# Nanobody mutations against a low-complexity protein from Cyanophyceae

Target, a low-complexity protein from Cyanophyceae (possibly one domain of it): MLELYRQGQRNFSNIDLSNAQLRSVVLIGIDLRGSTLNKADLSSANLIESNLTGANLIETNLRGALLRGANFSDADLSWANLTWSNSSNSKFIRANLSVTNFSGANLIEADFTGSIMKGSNLRGTNLRGAIFKNLRTCADTEFSGVRNLDDRTRLYLCTIASGTHPFTKNDSRQTLGCPI

Starting nanobody: QVQLVESGGGLVQAGGSLRLSCAVSGRTSSVRVVGWFRQAPGKEREFVAGIARFNDFSYVADSAKGRFTISRDNAKNSVYLQMDSLKPEDTALYYCAAIRNLRDLRPWEEEKYDYWGQGTQVTVSS

Backbone model:
Amino acid sequence: MLELYRQGQRNFSNIDLSNAQLRSVVLIGIDLRGSTLNKADLSSANLIESNLTGANLIETNLRGALLRGANFSDADLSWANLTWSNSSNSKFIRANLSVTNFSGANLIEADFTGSIMKGSNLRGTNLRGAIFKNLRTCADTEFSGVRNLDDRTRLYLCTIASGTHPFTKNDSRQTLGCPI
Amino acid sequence: QVQLVESGGGLVQAGGSLRLSCAVSGRTSSVRVVGWFRQAPGKEREFVAGIARFNDFSYVADSAKGRFTISRDNAKNSVYLQMDSLKPEDTALYYCAAIRNLRDLRPWEEEKYDYWGQGTQVTVSS
Repeated sequence: MLELYRQGQRNFSNIDLSNAQLRSVVLIGIDLRGSTLNKADLSSANLIESNLTGANLIETNLRGALLRGANFSDADLSWANLTWSNSSNSKFIRANLSVTNFSGANLIEADFTGSIMKGSNLRGTNLRGAIFKNLRTCADTEFSGVRNLDDRTRLYLCTIASGTHPFTKNDSRQTLGCPI
Repeated sequence: QVQLVESGGGLVQAGGSLRLSCAVSGRTSSVRVVGWFRQAPGKEREFVAGIARFNDFSYVADSAKGRFTISRDNAKNSVYLQMDSLKPEDTALYYCAAIRNLRDLRPWEEEKYDYWGQGTQVTVSS
């Protein structure tokens, strides 16, 4: 894959990259639609403007990855590590984000429309302009220290927030500052 | 099938340190959460610390917070409990345990754990 990418190929849809060691690789604009990347190490990888629509990213390591404008719509990111990533302008539309770790990520203008966020961790993220529309759930999600979350979005999240994060043990509504 | 083997226990003076290891074998890729529990004589088994191996979520019980650190090395299929500033009340049999089923994410509840090690004794003398 990497040699073909260096030669200009961008379409790598529906390939198997499970457990792949891709730390710090440059894959700007790559098309990985429907690909299997579960347990792959993409830490510090450059995936700016990549297409990961419908990909299997279960337990994928994306720590510190550059994901600006990346498309994860319909992807399964359950149990993935996106800590400290730059995920600005990324799309998580209808994604499965169950137990996904976003701690410290830049999520400016990220789109979570229709996603599942059960047990996710958004601690310390920048949520300026982030879209939380028609979430399927955000039960058990950690929101401590989120920055730039607008008041209307906070109120919406407070109408659906419930439960306790499985690892931080913080009450989800309390981490949002929701009214009793 | 998953097997868990603890090591690194022993006798230590108060204020000392020990590092416990939990070696995971068998279908190791199916193990997402490893926890440490302990049971002192005459007491119920209690949660000490837990870690999600692939996304680095971790939690340390209040009684050990600031003194104990949990970590993992997936290349060695191992999870470690570093125990510093040990006190006599830390004397217990220490178990590692693993969760495969993620339907109910309460890693501090021992009934959520599918597999258990045999335990390693930690004795802290005054």

The site is made of target loops. The aromatic target W79 meets all three binder CDRs. The charged target residues K39 and E59 lie against binder F54, and target E59 forms a salt bridge with binder R32. Target V99, N101 and N121 contact CDR2, while the target stretch from H165 to K169 is shared between CDR2 and CDR3. Numbering is sequential along each chain, without an antibody scheme.

All structures and effects on binding described here come from prediction, not from experiments. Each design adds binder mutations to the running best, initially the starting nanobody, and is compared with it.

Design 1. Y59F+L105R underperforms in silico. Binder F59 rests against target K169 as the tyrosine does, but R105 gives up the leucine's contacts with target W79 and V99 and only grazes P166. A charged side chain probably suits this nonpolar patch poorly. The starting nanobody remains the running best.

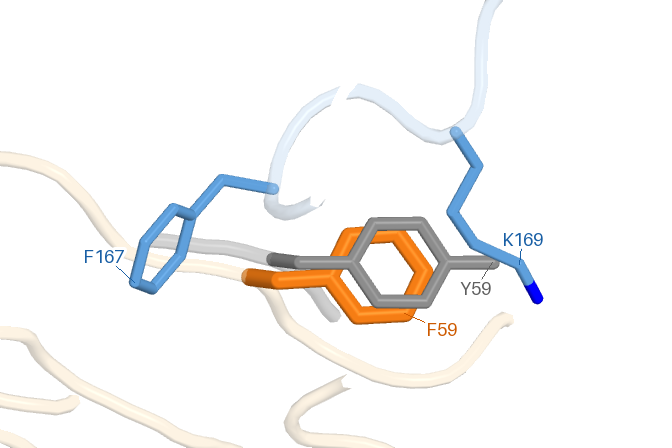
Y59F beside target F167 and K169, with the old side chain in gray, the new one in orange and target residues in blue. In every panel, a dashed line is a polar contact in that particular model; some don't hold up in repeat predictions, and the text doesn't count them.

Design 2. D56Q+R106K is computed to be unfavorable. Binder position 56 only brushes target N81 and N101 with either side chain, and position 106 has no lasting contact before or after. Binder L105 even gains packing on target F167, so the contacts do not explain the result. Neither mutation is kept.

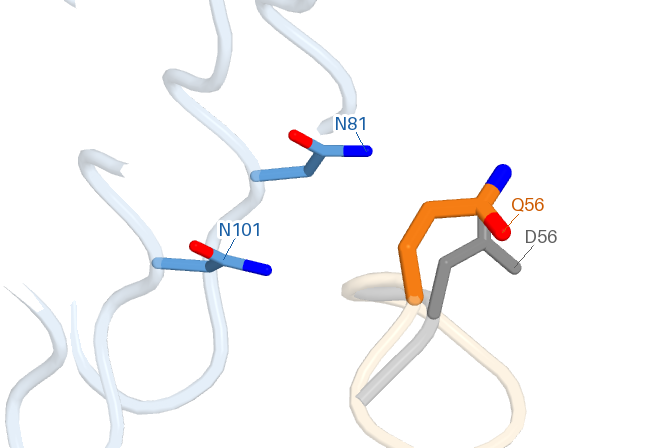
D56Q with target N81 and N101.

Design 3. S29D+L102Y performs about level with the running best in silico. Binder D29 makes a backbone hydrogen bond to target K39, which the serine hardly reaches, and Y102 lies against target W79 just as the leucine does. Binder N55 loses its packing on target N101. These small shifts may offset one another, and the running best stands.

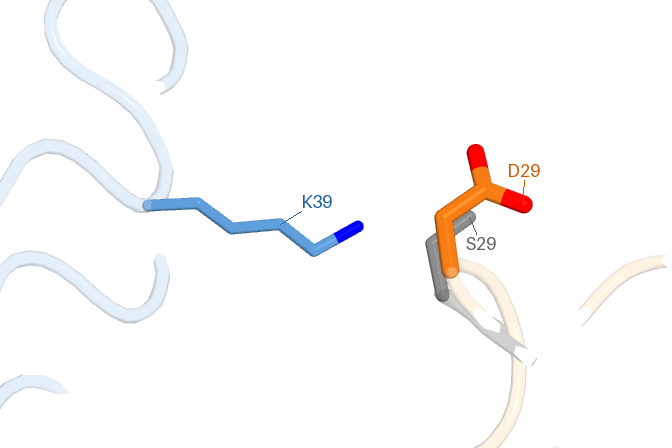
S29D with target K39.

Design 4. R32I+L105M underperforms in silico. The model cannot place this variant reliably, so its contacts are unknown. Isoleucine cannot reproduce the salt bridge from binder R32 to target E59, and methionine replaces the branched leucine on target W79, V99 and P166 with a more flexible chain. Either could matter, and both are dropped.

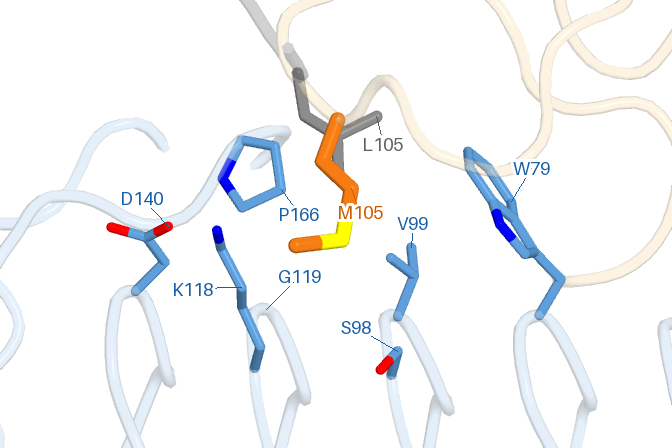
L105M with target residues including W79, V99 and P166.

Design 5. F57Y+P107M is computed to be strongly unfavorable. No dependable pose emerges. In the running best, binder F57 sits among target V99, T100, N101, N121, H165 and F167, where an added hydroxyl may lack room. Methionine also removes the compact proline ring that lies against target P166 and F167. The pair is discarded.

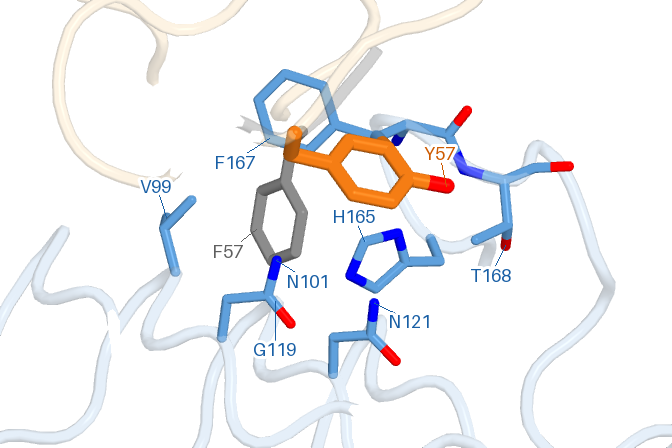
F57Y with target residues including V99, N101, N121, H165 and F167.

Design 6. Y59R+L102E outperforms the running best in silico. Binder Y59 packs only on target K169, whereas R59 also lies against F167 and hydrogen-bonds to the T168 backbone. Binder E102 largely withdraws from target W79. Arginine's reach and hydrogen-bond donors plausibly outweigh the nearby positive charge of target K169, though the two mutations are not separated. This design becomes the running best.

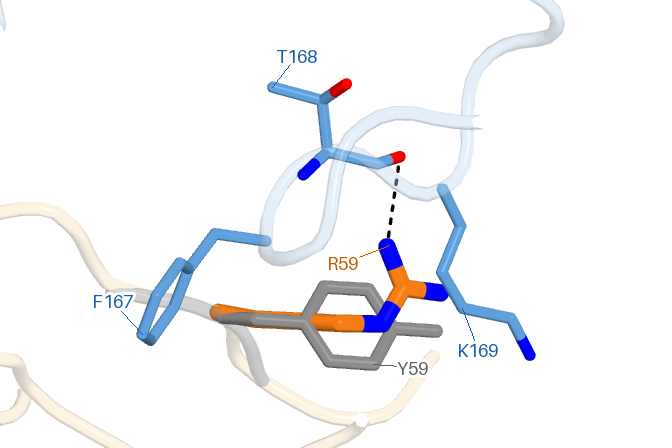
Y59R with target F167, T168 and K169.

Design 7. F57W+R59K underperforms by a wide margin in silico. Its placement on the target is uncertain. Tryptophan may be too bulky for the space that binder F57 fills between target V99, N121 and H165. Lysine keeps the positive charge but lacks the guanidinium group, and so may miss the target T168 backbone. Neither is carried forward.

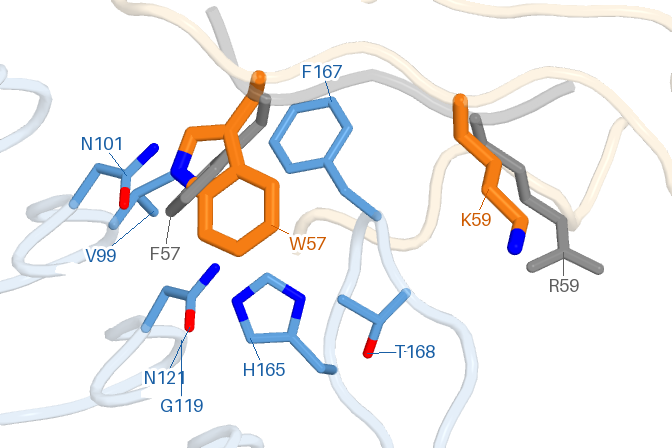
F57W and R59K with target residues including V99, N121, H165, F167 and T168.

Design 8. F54T+L105E is computed to be highly unfavorable. The model settles on no trustworthy complex. Threonine removes the broad ring that covers target K39 and E59, while glutamate brings a charge to where binder L105 meets target W79, P166 and F167. Both changes plausibly cost nonpolar packing, and the running best is unchanged.

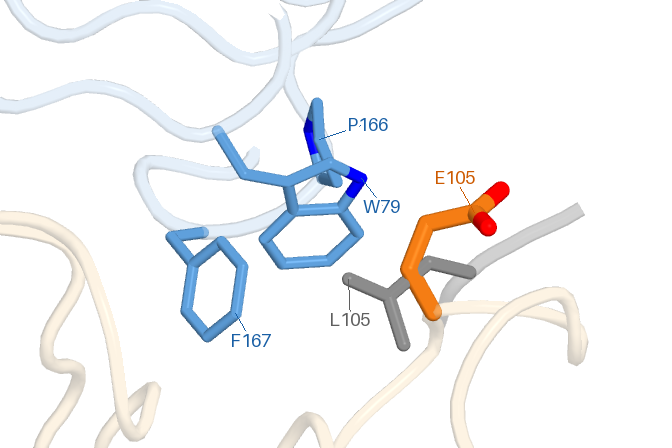
L105E, laid onto the earlier design's pose, with target W79, P166 and F167.

Design 9. R32K+A52I heavily underperforms in silico. There is no reliable structure to inspect. Lysine could in principle still pair with target E59, but binder A52 lies against both target W79 and F167, and a branched isoleucine may crowd those rings. That explanation remains an inference, and both mutations are set aside.

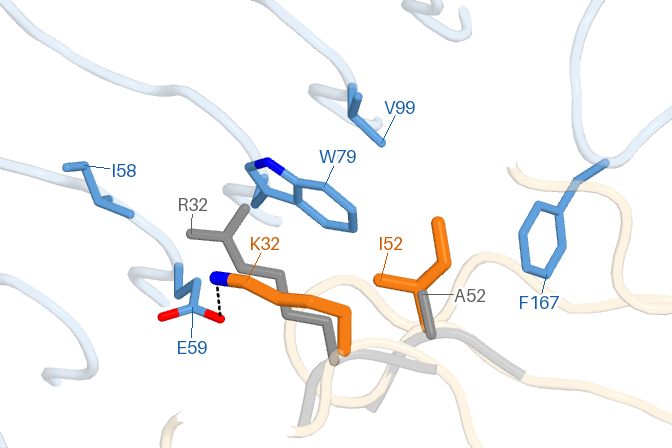
R32K and A52I with target residues including E59, W79 and F167.

Design 10. R59Y+E111K is computed to be unfavorable. The restored binder Y59 packs on and hydrogen-bonds to target K169, but lacks the arginine's contacts with F167 and the T168 backbone. Binder V33 and P107 also lose packing on target F167 and P166, respectively. Position 111 stays clear of the target, which points toward position 59 without proving it. Binder R59 stays.

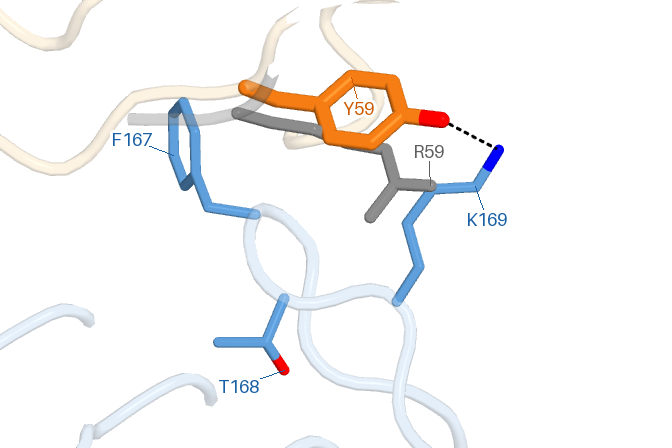
R59Y with target F167, T168 and K169.

Design 11. F57M+R106K is computed to be favorable. Binder M57 touches the same target residues as the phenylalanine: V99, N101, N121, H165 and F167. Binder K106 just reaches target P166, while V33 loses contact with F167. Flexible methionine may fit its surroundings more comfortably than a rigid ring, but the contacts show no clear cause. Both mutations join the running best.

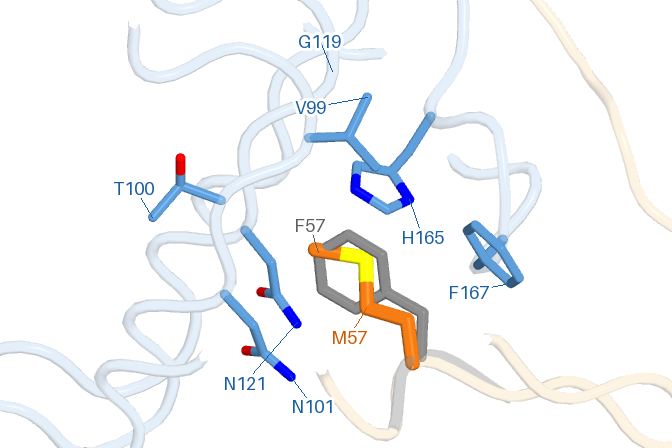
F57M with target residues including V99, N101, N121, H165 and F167.

Design 12. V33I+P107V outperforms the running best in silico. The longer binder I33 keeps target W79 and also reaches F167. Binder V107 still packs on target F167 and adds a backbone-to-backbone hydrogen bond with P166, plausibly because valine, unlike proline, has an amide hydrogen to donate. Elsewhere, the binder S29 backbone bonds to target K39, and binder W108 gains target T164. The pair is carried forward.

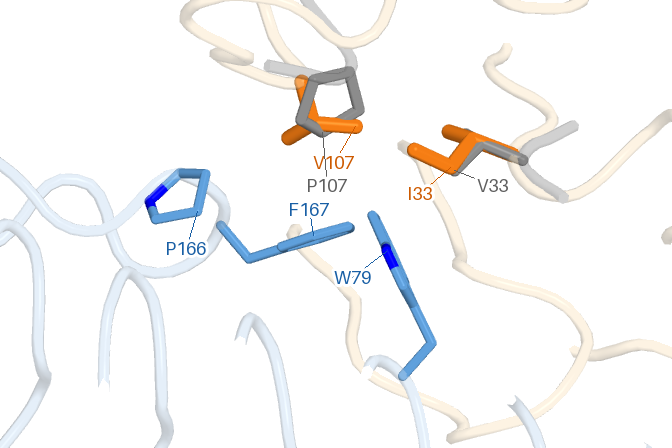
P107V and V33I with target W79, P166 and F167.

Design 13. R32K+V107S is computed to be very unfavorable. Binder K32 preserves both the salt bridge to target E59 and the packing on W79. Binder S107, however, loses the valine's hold on target P166 and F167, while I33 leaves target W79 and L105 leaves F167. The small, polar serine is the likelier cause, despite new hydrogen bonds elsewhere. Neither mutation is retained.

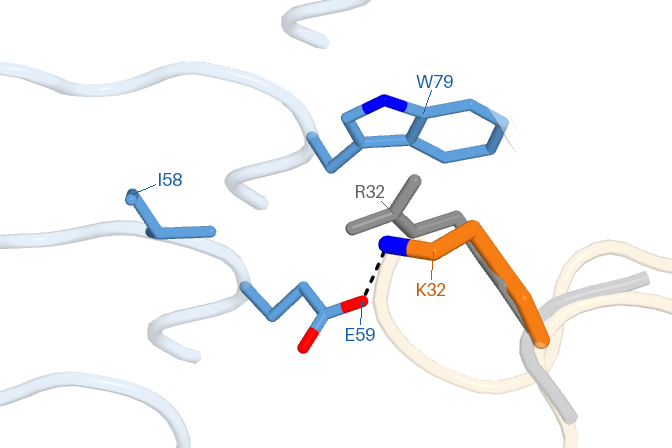
R32K with target I58, E59 and W79.

Design 14. R32M+W108V underperforms severely in silico. Binder M32 stays on target W79 but cannot form the salt bridge to E59. Binder W108 spans target T164, P166, F167 and K169, whereas V108 only skims K169, and the backbone bond from binder V107 to target P166 disappears too. Valine seems too small to replace the indole, though both mutations may contribute. The running best holds.

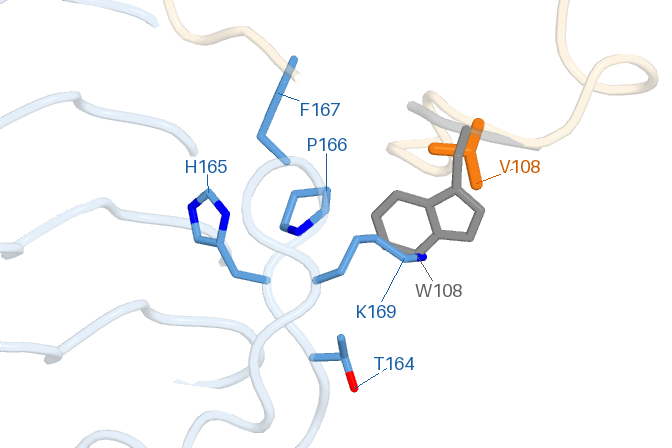
W108V with target T164, H165, P166, F167 and K169.

Design 15. I51F+R59A is computed to be unfavorable. Binder position 51 hardly touches target F167 with either side chain. Binder A59 keeps target F167 but loses K169 and the T168 backbone bond, and binder L105 and W108 shed contacts along the same target loop. This again suggests that the length and polar tip of arginine are useful. Both mutations are dropped.

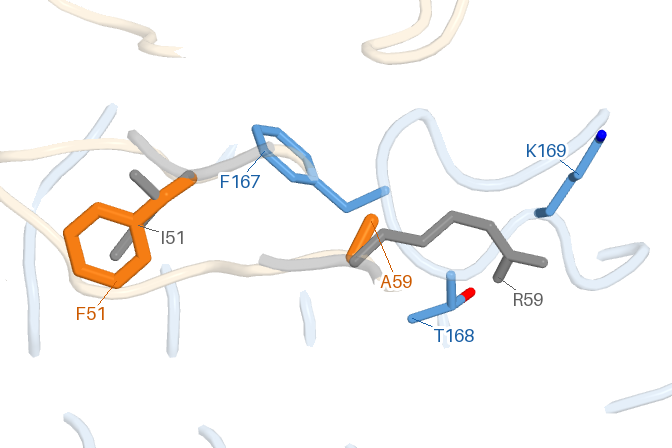
R59A and I51F with target F167, T168 and K169.

Design 16. R32N+L105F is computed to be roughly neutral. Binder N32 replaces the salt bridge to target E59 with a hydrogen bond and leaves W79. Binder F105 covers target W79, P166 and F167 as leucine does. Binder K106 gains packing on target T164 and P166, while E102 comes near the like-charged target E59. The salt bridge thus appears dispensable in this combination, but the running best is not replaced.

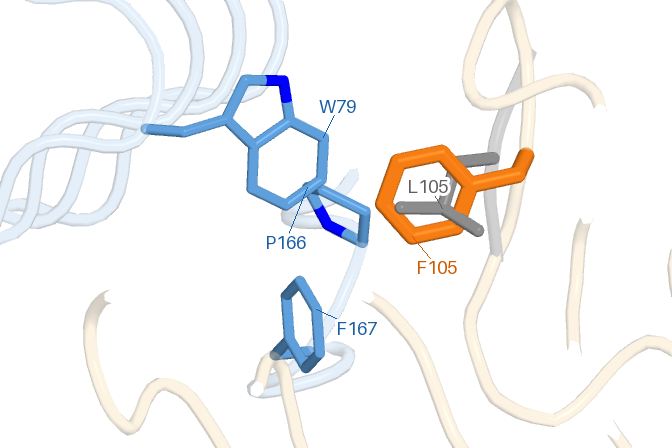
L105F with target W79, P166 and F167.

Design 17. R32Y+V107A underperforms sharply in silico. Binder Y32 hydrogen-bonds to target E59 and packs on both E59 and W79, but A107 has no stable contact. Binder S29 and R59 also lose their hydrogen bonds to target K39 and T168. As with serine, a smaller residue at 107 may leave too little to hold against target F167. The pair is not kept.

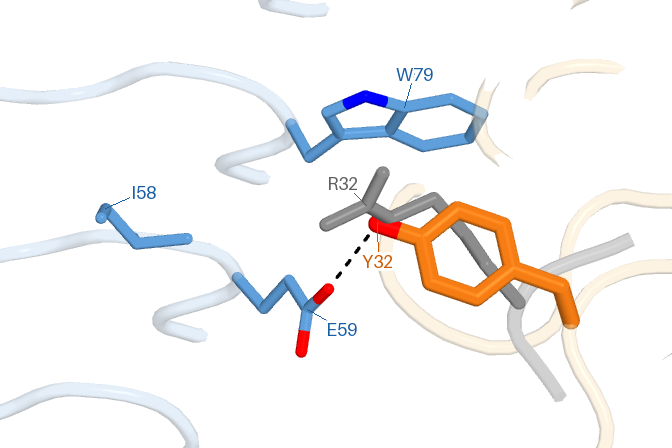
R32Y with target I58, E59 and W79.

Design 18. M57F+V107T is computed to be strongly unfavorable. Binder F57 contacts the same target residues as methionine, and T107 keeps the valine's contacts while adding a hydrogen bond to the target P166 backbone. Binder R59 loses its bond to target T168, and L105 leaves F167. These changes only partly explain so large an effect, though a hydroxyl beside target F167 may be costly. Both mutations are dropped.

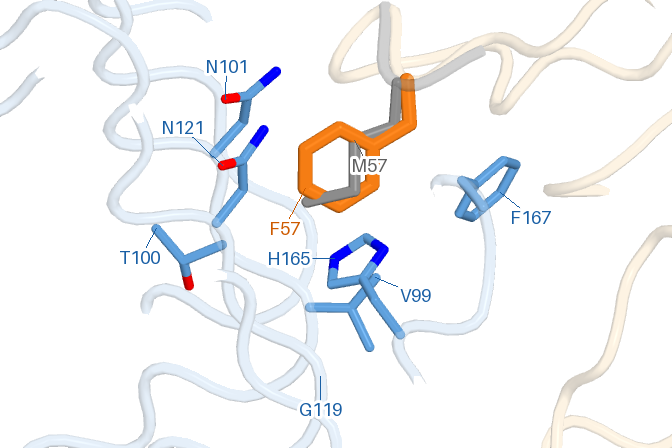
M57F with target residues including V99, N101, N121, H165 and F167.

The best design overall is design 12, which carries V33I+F57M+Y59R+L102E+R106K+P107V. It outperforms the starting nanobody by a wide margin in silico, and its interface is predicted with confidence.

Its sequence: QVQLVESGGGLVQAGGSLRLSCAVSGRTSSVRIVGWFRQAPGKEREFVAGIARFNDMSRVADSAKGRFTISRDNAKNSVYLQMDSLKPEDTALYYCAAIRNERDLKVWEEEKYDYWGQGTQVTVSS

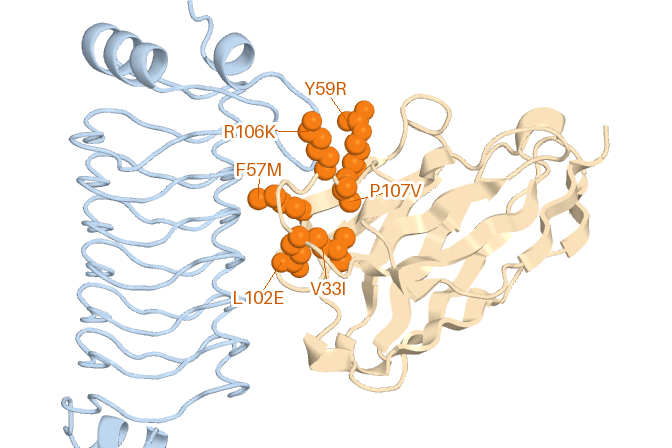
The whole final complex, with the target in pale blue, the binder in pale orange and the side chains that differ from the start as orange spheres.

The predictions favor a binder that covers target W79, P166 and F167 with well-fitted nonpolar side chains: isoleucine at binder position 33, a small alanine at 52, leucine or perhaps phenylalanine at 105, valine at 107 and a large tryptophan at 108. Methionine is favored at 57, among target V99, N101, N121, H165 and F167. Because every mutation is tested with a partner, these preferences are inferences.

Polar contacts surround this core. Arginine is favored at binder position 59, where it reaches the target T168 backbone. Binder R32 pairs with target E59, although asparagine is tolerated alongside F105. Binder F54 covers target K39 and E59, and N55, which is never varied, hydrogen-bonds to target N101 and the V99 backbone.

The predictions argue against charge at binder position 105, small or hydroxyl-bearing residues or methionine at 107, larger aromatics at 57, added bulk at 52, and shrinking 54 or 108.